The binder covers a mostly helical face of an HTH merR-type domain-containing protein from Cyanophyceae. Leucines and phenylalanines make much of this surface greasy, with charged and polar residues around its edges.

Target sequence: MAPQVIQANGHTLQELAWRLSTVRRKRVPIRTLRWWIEQLHMEPNEYGLYDDSDLALLISLVLFLKRCRSVAKFKTLLLQELETHAP

The binder is a nanobody, starting as: EVQLQASGGGFVQPGGSLRLSCAASGYDLSDLTVGWFRQAPGKEREFVSAISSSGSGTTYYADSVKGRFTISRDNSKNTVYLQMNSLRAEDTATYYCAPAFFMRGYWFSILFGYWGQGTQVTVSS

Structure prediction before any mutation:
């Protein structure tokens, strides 16, 4: 009962870090993940969990960083896409 | 290095069908939310369909393609497919697959040539 309720509503930081480490092919430390979350202004739900959309955004960041090592550049491009396609 | 390679485009008549494939090198597609986007000459890139990385693989479609297109994932082949039925002239475009995310009510990808190349679909009578 209790574990199903916790898992049904999203991802913990530990699960995010594990999933991102797989995509990155290198460990993602929790402090790095917290910093990325802060830079992207991501908010967890009331249980401290992040949803699939949050994970997808972080995966996009990880893949971008493999080619361009700048979170600031990613944020700039993200804002441009949002302004163009989601006024 | 991770690349998503789109393939399967071609020339078809209206009402025809095509199946696009999106294959990855370098890691497991089951870890990604994958989206299909398309761009016709002189038009902005638009969202077509997405399949989430969650275990059941939730699917999403643009209104213009609902009921005609089906996205799917085959983990044994590390491939995402877009089955396109009942094709129309307005479906003519270059189709791209890429990691995708949903934000502020819209589907996005950041395409810089890093995620792969597109495949041309031309629907003409």
């Amino acid at each position: 009962m209790a574990p199903q309720v916790i898992q049904a509503n999203g991802h913990t930081l530990q699960e995010l870090a594990w999933r991102l480490s797989t995509v990155r092919r290198k460990r993602v430390p929790i402090r790095t993940l917290r910093w990325w979350i802060e830079q992207l202004h991501m908010e967890p739900n009331e249980y401290g969990l992040y949803d699939d959309s949050d994970l997808a955004l972080l995966i996009s960041l990880v893949l971008f960083l493999k080619r361009c090592r700048s979170v600031a550049k990613f944020k700039t491009l993200l804002l441009q896409e949002l302004e163009t396609h989601a006024p | 290095e991770v690349q998503l390679q789109a393939s399967g485009g071609g020339f078809v008549q209206p009402g025809g069908s095509l199946r696009l494939s999106c294959a990855a090198s370098g890691y497991d597609l089951s870890d990604l939310t994958v989206g299909w986007f398309r761009q016709a000459p002189g038009k902005e890139r638009e969202f077509v369909s997405a399949i989430s990385s969650s275990g059941s693989g939730t699917t999403y479609y643009a209104d213009s393609v609902k009921g005609r297109f089906t996205i799917s994932r085959d983990n044994s082949k590390n491939t995402v497919y877009l089955q396109m039925n009942s094709l129309r002239a307005e479906d003519t475009a270059t189709y791209y697959c890429a990691p995708a995310f949903f934000m502020r009510g819209y589907w996005f990808s950041i395409l810089f040539g890093y995620w792969g190349q597109g495949t041309q679909v031309t629907v003409s009578s």

Numbering is sequential along each chain, with no antibody scheme. All structures and effects here are computed predictions, and binding was never measured. Each mutant edits the working design, the best binder so far, and is compared with it. Its edits are dropped unless stated otherwise.

## Mutant 1

Binder D31 (CDR1) grazes target T22, V23 and I59. In CDR3, F101 packs against target A56, L57, S60 and L78, and R104 against L82. What does D31->Y + F101->L + R104->Y do to complex formation?

It is predicted to be strongly disfavoured, and no reliable pose emerges. Leucine may fill the phenylalanine's site poorly, but any of the edits could be responsible.

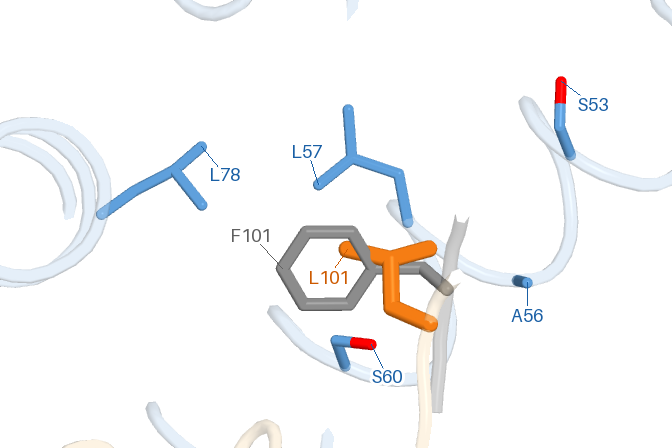
F101->L beside target A56, L57, S60 and L78, with the old side chain gray, the new one orange and target residues blue. Here and below, any dashes link polar atoms that lie close in one sampled model; a bond that most other predictions lack is treated as absent in the text.

## Mutant 2

Binder S54 (CDR2) has no lasting target contact. Does S54->R raise, lower or preserve binding?

It lowers predicted binding. The arginine only brushes target G10, H11 and D52. Binder hydrogen bonds to target R19 and R25 disappear, apparently outweighing gains that include a salt bridge from binder D31 to R19.

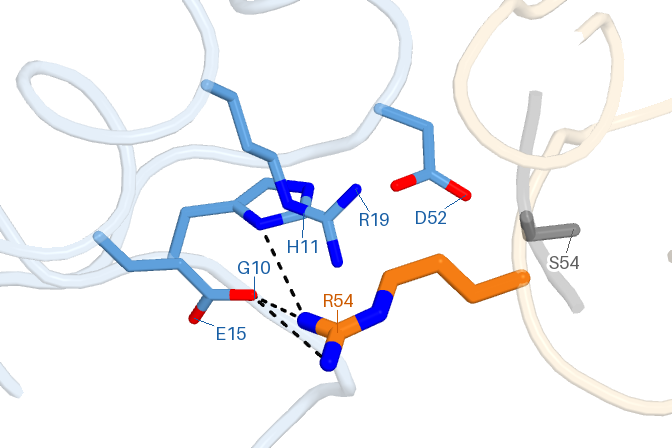
S54->R with target G10, H11, R19 and D52.

## Mutant 3

Binder G26 (CDR1) makes a backbone hydrogen bond to target R25, while A100 and F102 (CDR3) graze target A56 and S53 respectively. Could G26->M + A100->W + F102->M boost affinity?

No, predicted affinity falls sharply, leaving no dependable pose. Large side chains replacing glycine and alanine may crowd the loops.

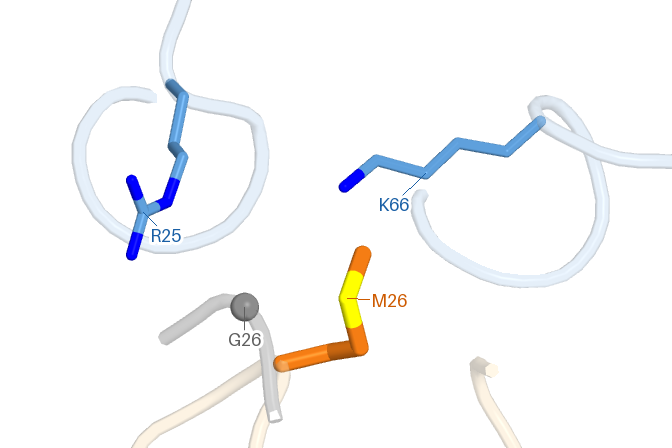
G26->M near target R25 and K66.

## Mutant 4

Binder F108 (CDR3) lies against target E81, L82 and H85. How does F108->M affect the bound state?

The modelled bound state is stabilised, and this becomes the working design. Methionine keeps only the L82 contact, so the contacts do not explain the gain. A flexible chain may fit this helix more comfortably than a rigid ring.

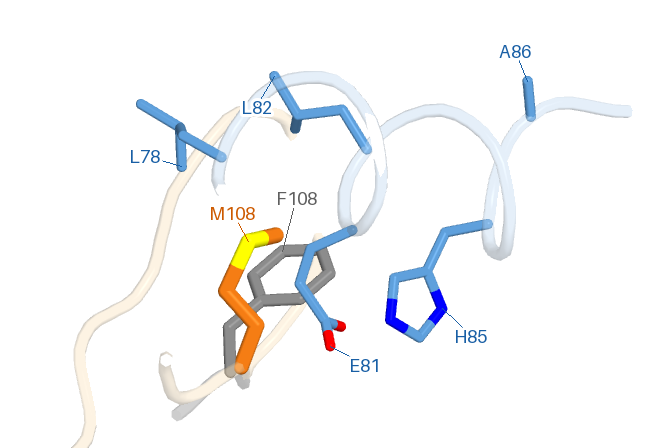
F108->M with target E81, L82 and H85.

## Mutant 5

Binder S53 (CDR2) now just grazes target R19, and I110 (CDR3) nestles among target F64, F74, L77 and L78. Will S53->M + I110->V let the binder engage more strongly?

No, far less strongly in the prediction. Methionine finds no steady partner, and valine trades the hydrophobic cluster for target S60. That lost packing is a plausible cost.

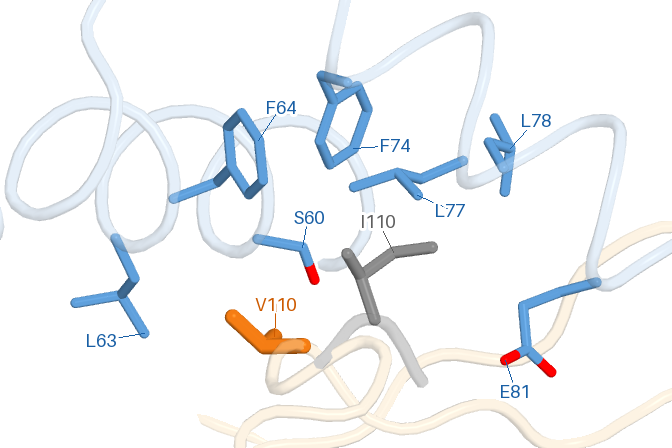
I110->V with target S60, F64, F74, L77 and L78.

## Mutant 6

Binder S53 again starts in light contact with target R19. How does S53->M alone change binding?

It erodes predicted binding. Methionine makes no lasting contact, so a small polar residue has probably been exchanged for a greasy one left unburied.

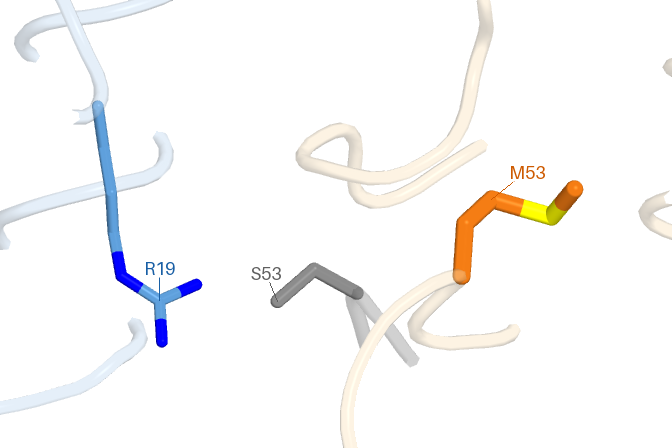
S53->M near target R19.

## Mutant 7

Binder F101 spans target A56, L57, S60 and L78, while Y106 (CDR3) rests on target H85 and hydrogen-bonds to its backbone. What does F101->I + Y106->R do to complex formation?

It is predicted to be heavily disfavoured, and the pose shifts. Isoleucine reaches only A56 and L57, and arginine touches H85 without the hydrogen bond. Either loss could matter.

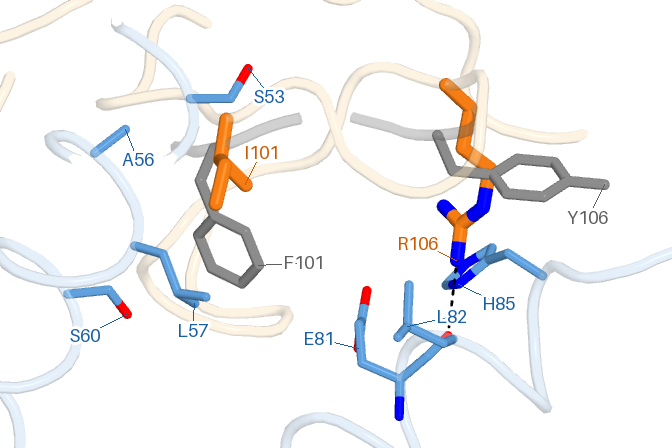
F101->I + Y106->R with target A56, L57, S60 and H85.

## Mutant 8

In CDR3, binder M103 contacts target L78 and L82, and R104 contacts L82. Does M103->A + R104->G raise, lower or preserve binding?

It roughly preserves predicted binding. Both small residues scarcely reach those leucines, while binder M108 picks up L78. The original side chains appear dispensable, perhaps because neighbours compensate.

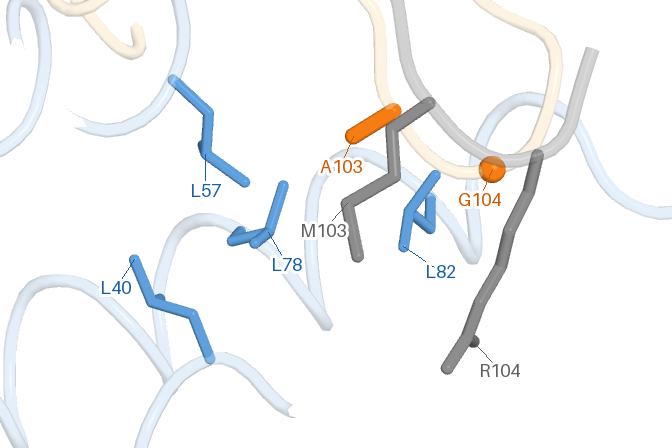
M103->A + R104->G with target L78 and L82.

## Mutant 9

Binder Y106 both packs against target H85 and bonds to its backbone. Could Y106->S boost affinity?

No, predicted affinity drops. Serine keeps the hydrogen bond but loses the packing, suggesting that the ring's contact with the histidine is useful in itself.

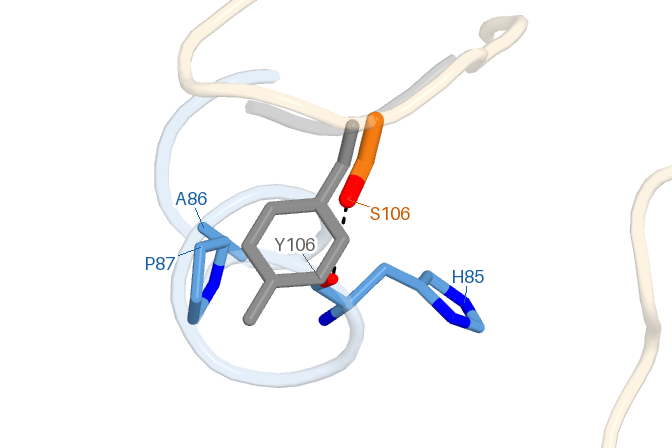
Y106->S with target H85, A86 and P87.

## Mutant 10

Binder Y27 (CDR1) leans on target V23 and L63 and hydrogen-bonds to K66, while S109 (CDR3) brushes target E81. How does Y27->R + S109->D affect the bound state?

It is predicted to be severely destabilised, with no trustworthy pose. Each edit puts a charge near a like one, arginine by target K66 and aspartate by E81, so repulsion may contribute.

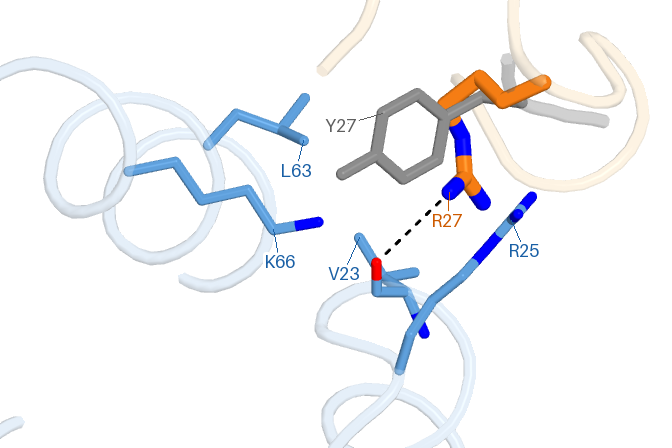
Y27->R with target V23, R25, L63 and K66.

## Mutant 11

Binder I110 sits among target F64, F74, L77 and L78. Will I110->V alone let the binder engage more strongly?

No, about as strongly in the prediction. Valine contacts target S60 and F64 and gains a backbone hydrogen bond to R67. Binder F112 takes over F74 and L77, and M108 takes L78, which probably offsets the shorter side chain.

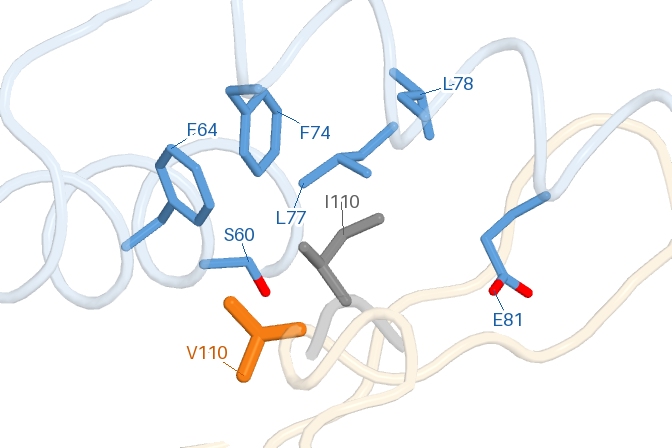
I110->V with target S60, F64, F74, L77 and L78.

## Mutant 12

Binder S53 grazes target R19, M103 rests on target L78 and L82, and I110 occupies the hydrophobic cluster. How does S53->M + M103->R + I110->V change binding?

It greatly erodes predicted binding. Arginine forms a salt bridge with target D54, bonds to target S53 and packs on L57, while valine holds F74, L77 and L78. Methionine again lacks a partner, though the contacts hardly explain so large a drop.

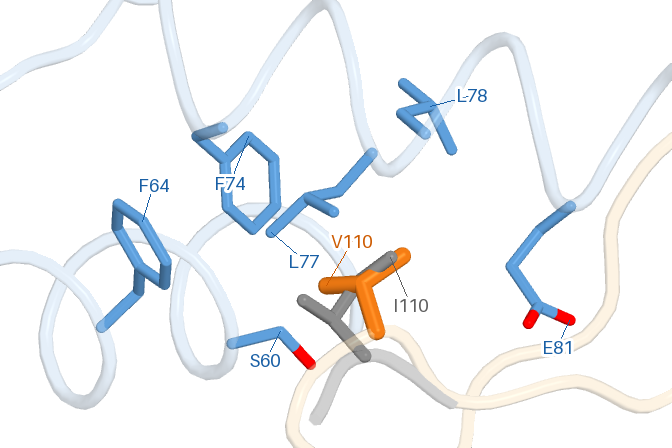
I110->V with target F64, F74, L77 and L78.

## Mutant 13

Binder G26 bonds to target R25, F101 covers the site around target L57, and Y114 (CDR3) lies on target R67. What does G26->L + F101->Y + Y114->E do to complex formation?

It is predicted to be strongly disfavoured. Glutamate gains a salt bridge with R67, but leucine loses the R25 bond and tyrosine retains only L57. Its hydroxyl may suit this largely nonpolar site badly, although that edit is not isolated.

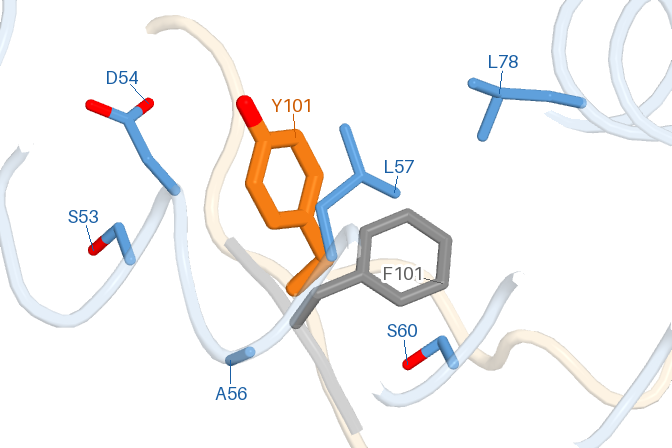
F101->Y with target A56, L57, S60 and L78.

## Mutant 14

Binder S109 only skims target E81. Does S109->D alone raise, lower or preserve binding?

It lowers predicted binding sharply. Aspartate makes no steady contact, binder F101 loses target A56, and I110 loses L77. A negative charge near E81 may unsettle the loop, which could also account for mutant 10.

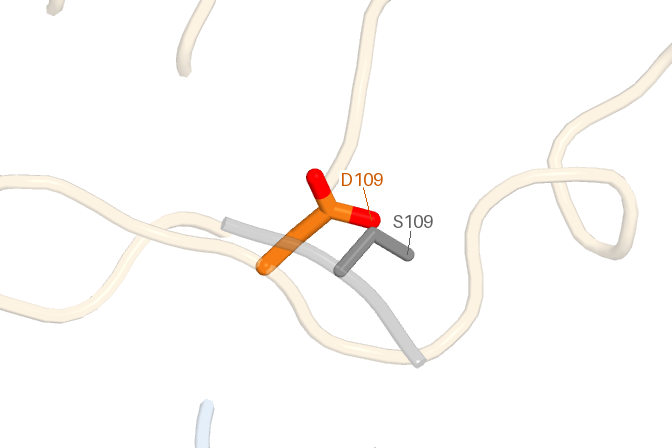
S109->D, with no target residue close enough to draw.

## Mutant 15

Binder S53 brushes target R19, I110 fills the cluster around target F74, and F112 (CDR3) grazes target E81. Could S53->M + I110->V + F112->E boost affinity?

No, predicted affinity stays about level. Methionine now finds target L55 and A56, and valine holds F64, F74 and L77. Glutamate packs on L77 despite the like charge of nearby E81. Adding F112->E thus cancels the loss seen in mutant 5, perhaps by reseating the binder.

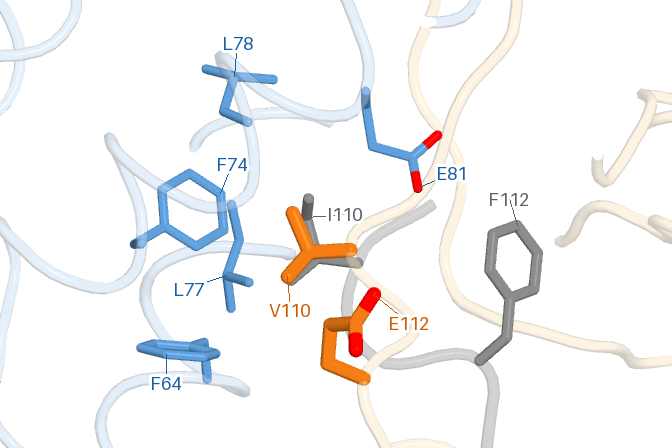
I110->V + F112->E with target F64, F74, L77 and E81.

## Mutant 16

Binder T33 (CDR1) packs against target A56, F102 grazes target S53, and M103 contacts target L78 and L82. How does T33->D + F102->R + M103->R affect the bound state?

The modelled bound state is stabilised, and all three edits enter the working design. D33 only skims A56, but R102 makes a backbone hydrogen bond to target S53. R103 bonds to that serine too, pairs with target D54 and packs on L57. Arginine plausibly suits this acidic edge, yet R103 makes the same contacts in mutant 12, so it cannot take sole credit.

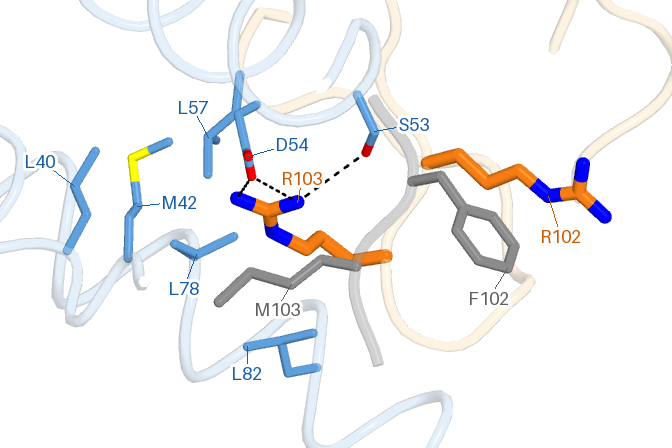
F102->R + M103->R with target S53, D54 and L57.

## Mutant 17

Binder L111 (CDR3) has no persistent target contact. Will L111->F let the binder engage more strongly?

No, much less strongly in the prediction. The ring reaches target R67, but the pose shifts and binder I110 leaves F74, L77 and L78. The extra bulk seems to lever the loop out of place.

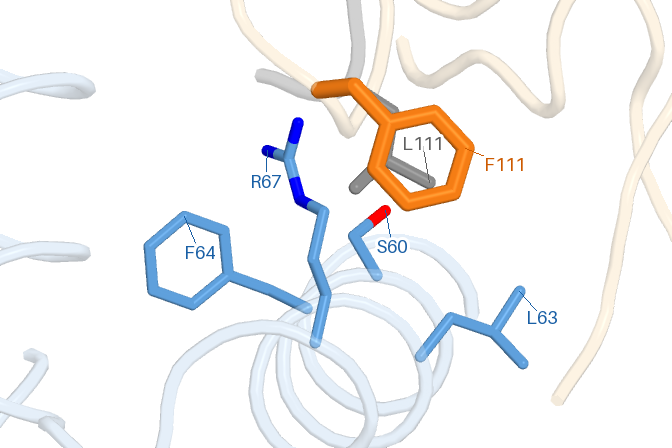
L111->F with target S60, L63, F64 and R67.

## Mutant 18

In CDR1, binder Y27 rests on target V23 and L32 grazes I59 and L63, while Y114 lies on target R67. How does Y27->N + L32->K + Y114->W change binding?

It severely erodes predicted binding. Tryptophan keeps R67, but neither CDR1 replacement holds a contact. The pose shifts, and binder V2 and P99 lose target L63. Polar side chains may be ill suited to this greasy patch.

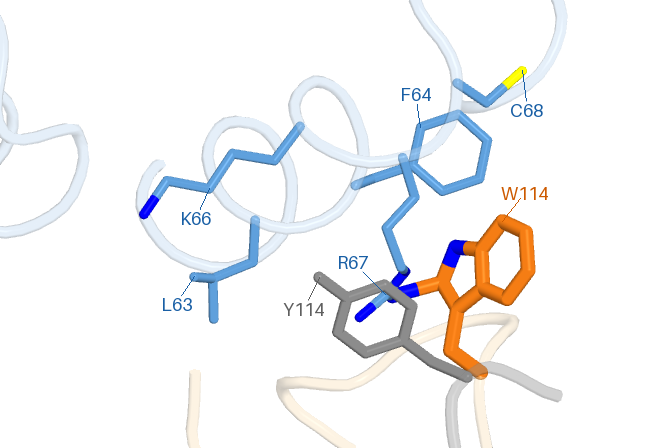
Y114->W with target L63, F64 and R67.

## Mutant 19

Binder M108 contacts target E81 and L82, while F112 now has no steady partner. What does M108->L + F112->E do to complex formation?

It is predicted to be favoured, and both edits are kept. Leucine covers E81, L82, H85 and A86, glutamate packs on target L77, and binder R104 gains a hydrogen bond to the A86 backbone. Closer packing along this helix is a likely reason, though the edits' shares are unknown.

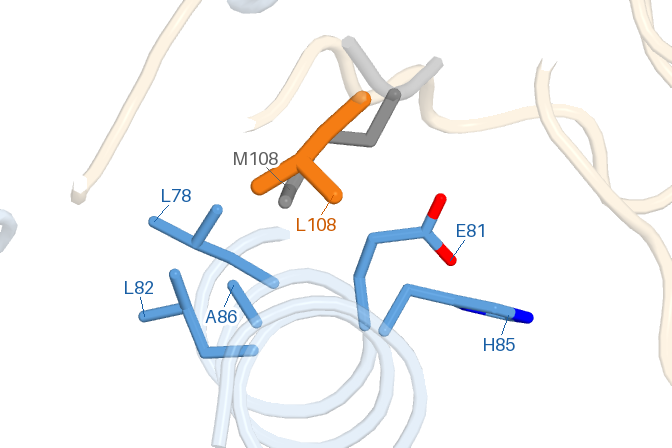
M108->L with target E81, L82, H85 and A86.

## What the target wants

Mutant 19 is the best design overall, predicted to bind far better than the start and with a confidently modelled interface. It carries T33->D + F102->R + M103->R + F108->L + F112->E.

Final sequence: EVQLQASGGGFVQPGGSLRLSCAASGYDLSDLDVGWFRQAPGKEREFVSAISSSGSGTTYYADSVKGRFTISRDNSKNTVYLQMNSLRAEDTATYYCAPAFRRRGYWLSILEGYWGQGTQVTVSS

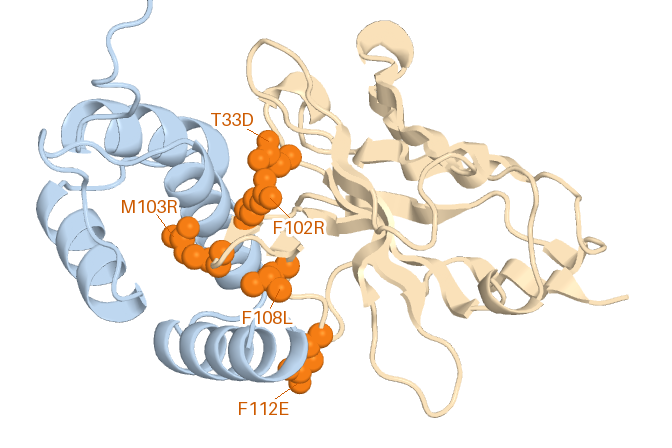
The final complex, with the target pale blue, the binder pale orange and side chains that differ from the start as orange spheres.

The predictions favour an interface carried mainly by CDR3. Binder F101 spans target A56, L57, S60 and L78, and every replacement scores badly, though always alongside other edits. Position 110 suits a branched hydrophobic residue against target F64, F74, L77 and L78: isoleucine, or valine in some backgrounds. Position 108 prefers an aliphatic chain against target L82, and 106 does better with tyrosine than serine beside H85.

At the edges, the favoured design has arginines at binder 102 and 103 facing target S53 and D54, glutamate at 112, and the original tyrosines at 27 and 114 on target V23 and R67. The predictions argue against aspartate at binder 109, phenylalanine at 111, arginine at 54, and methionine at 53 when it has nothing to pack against.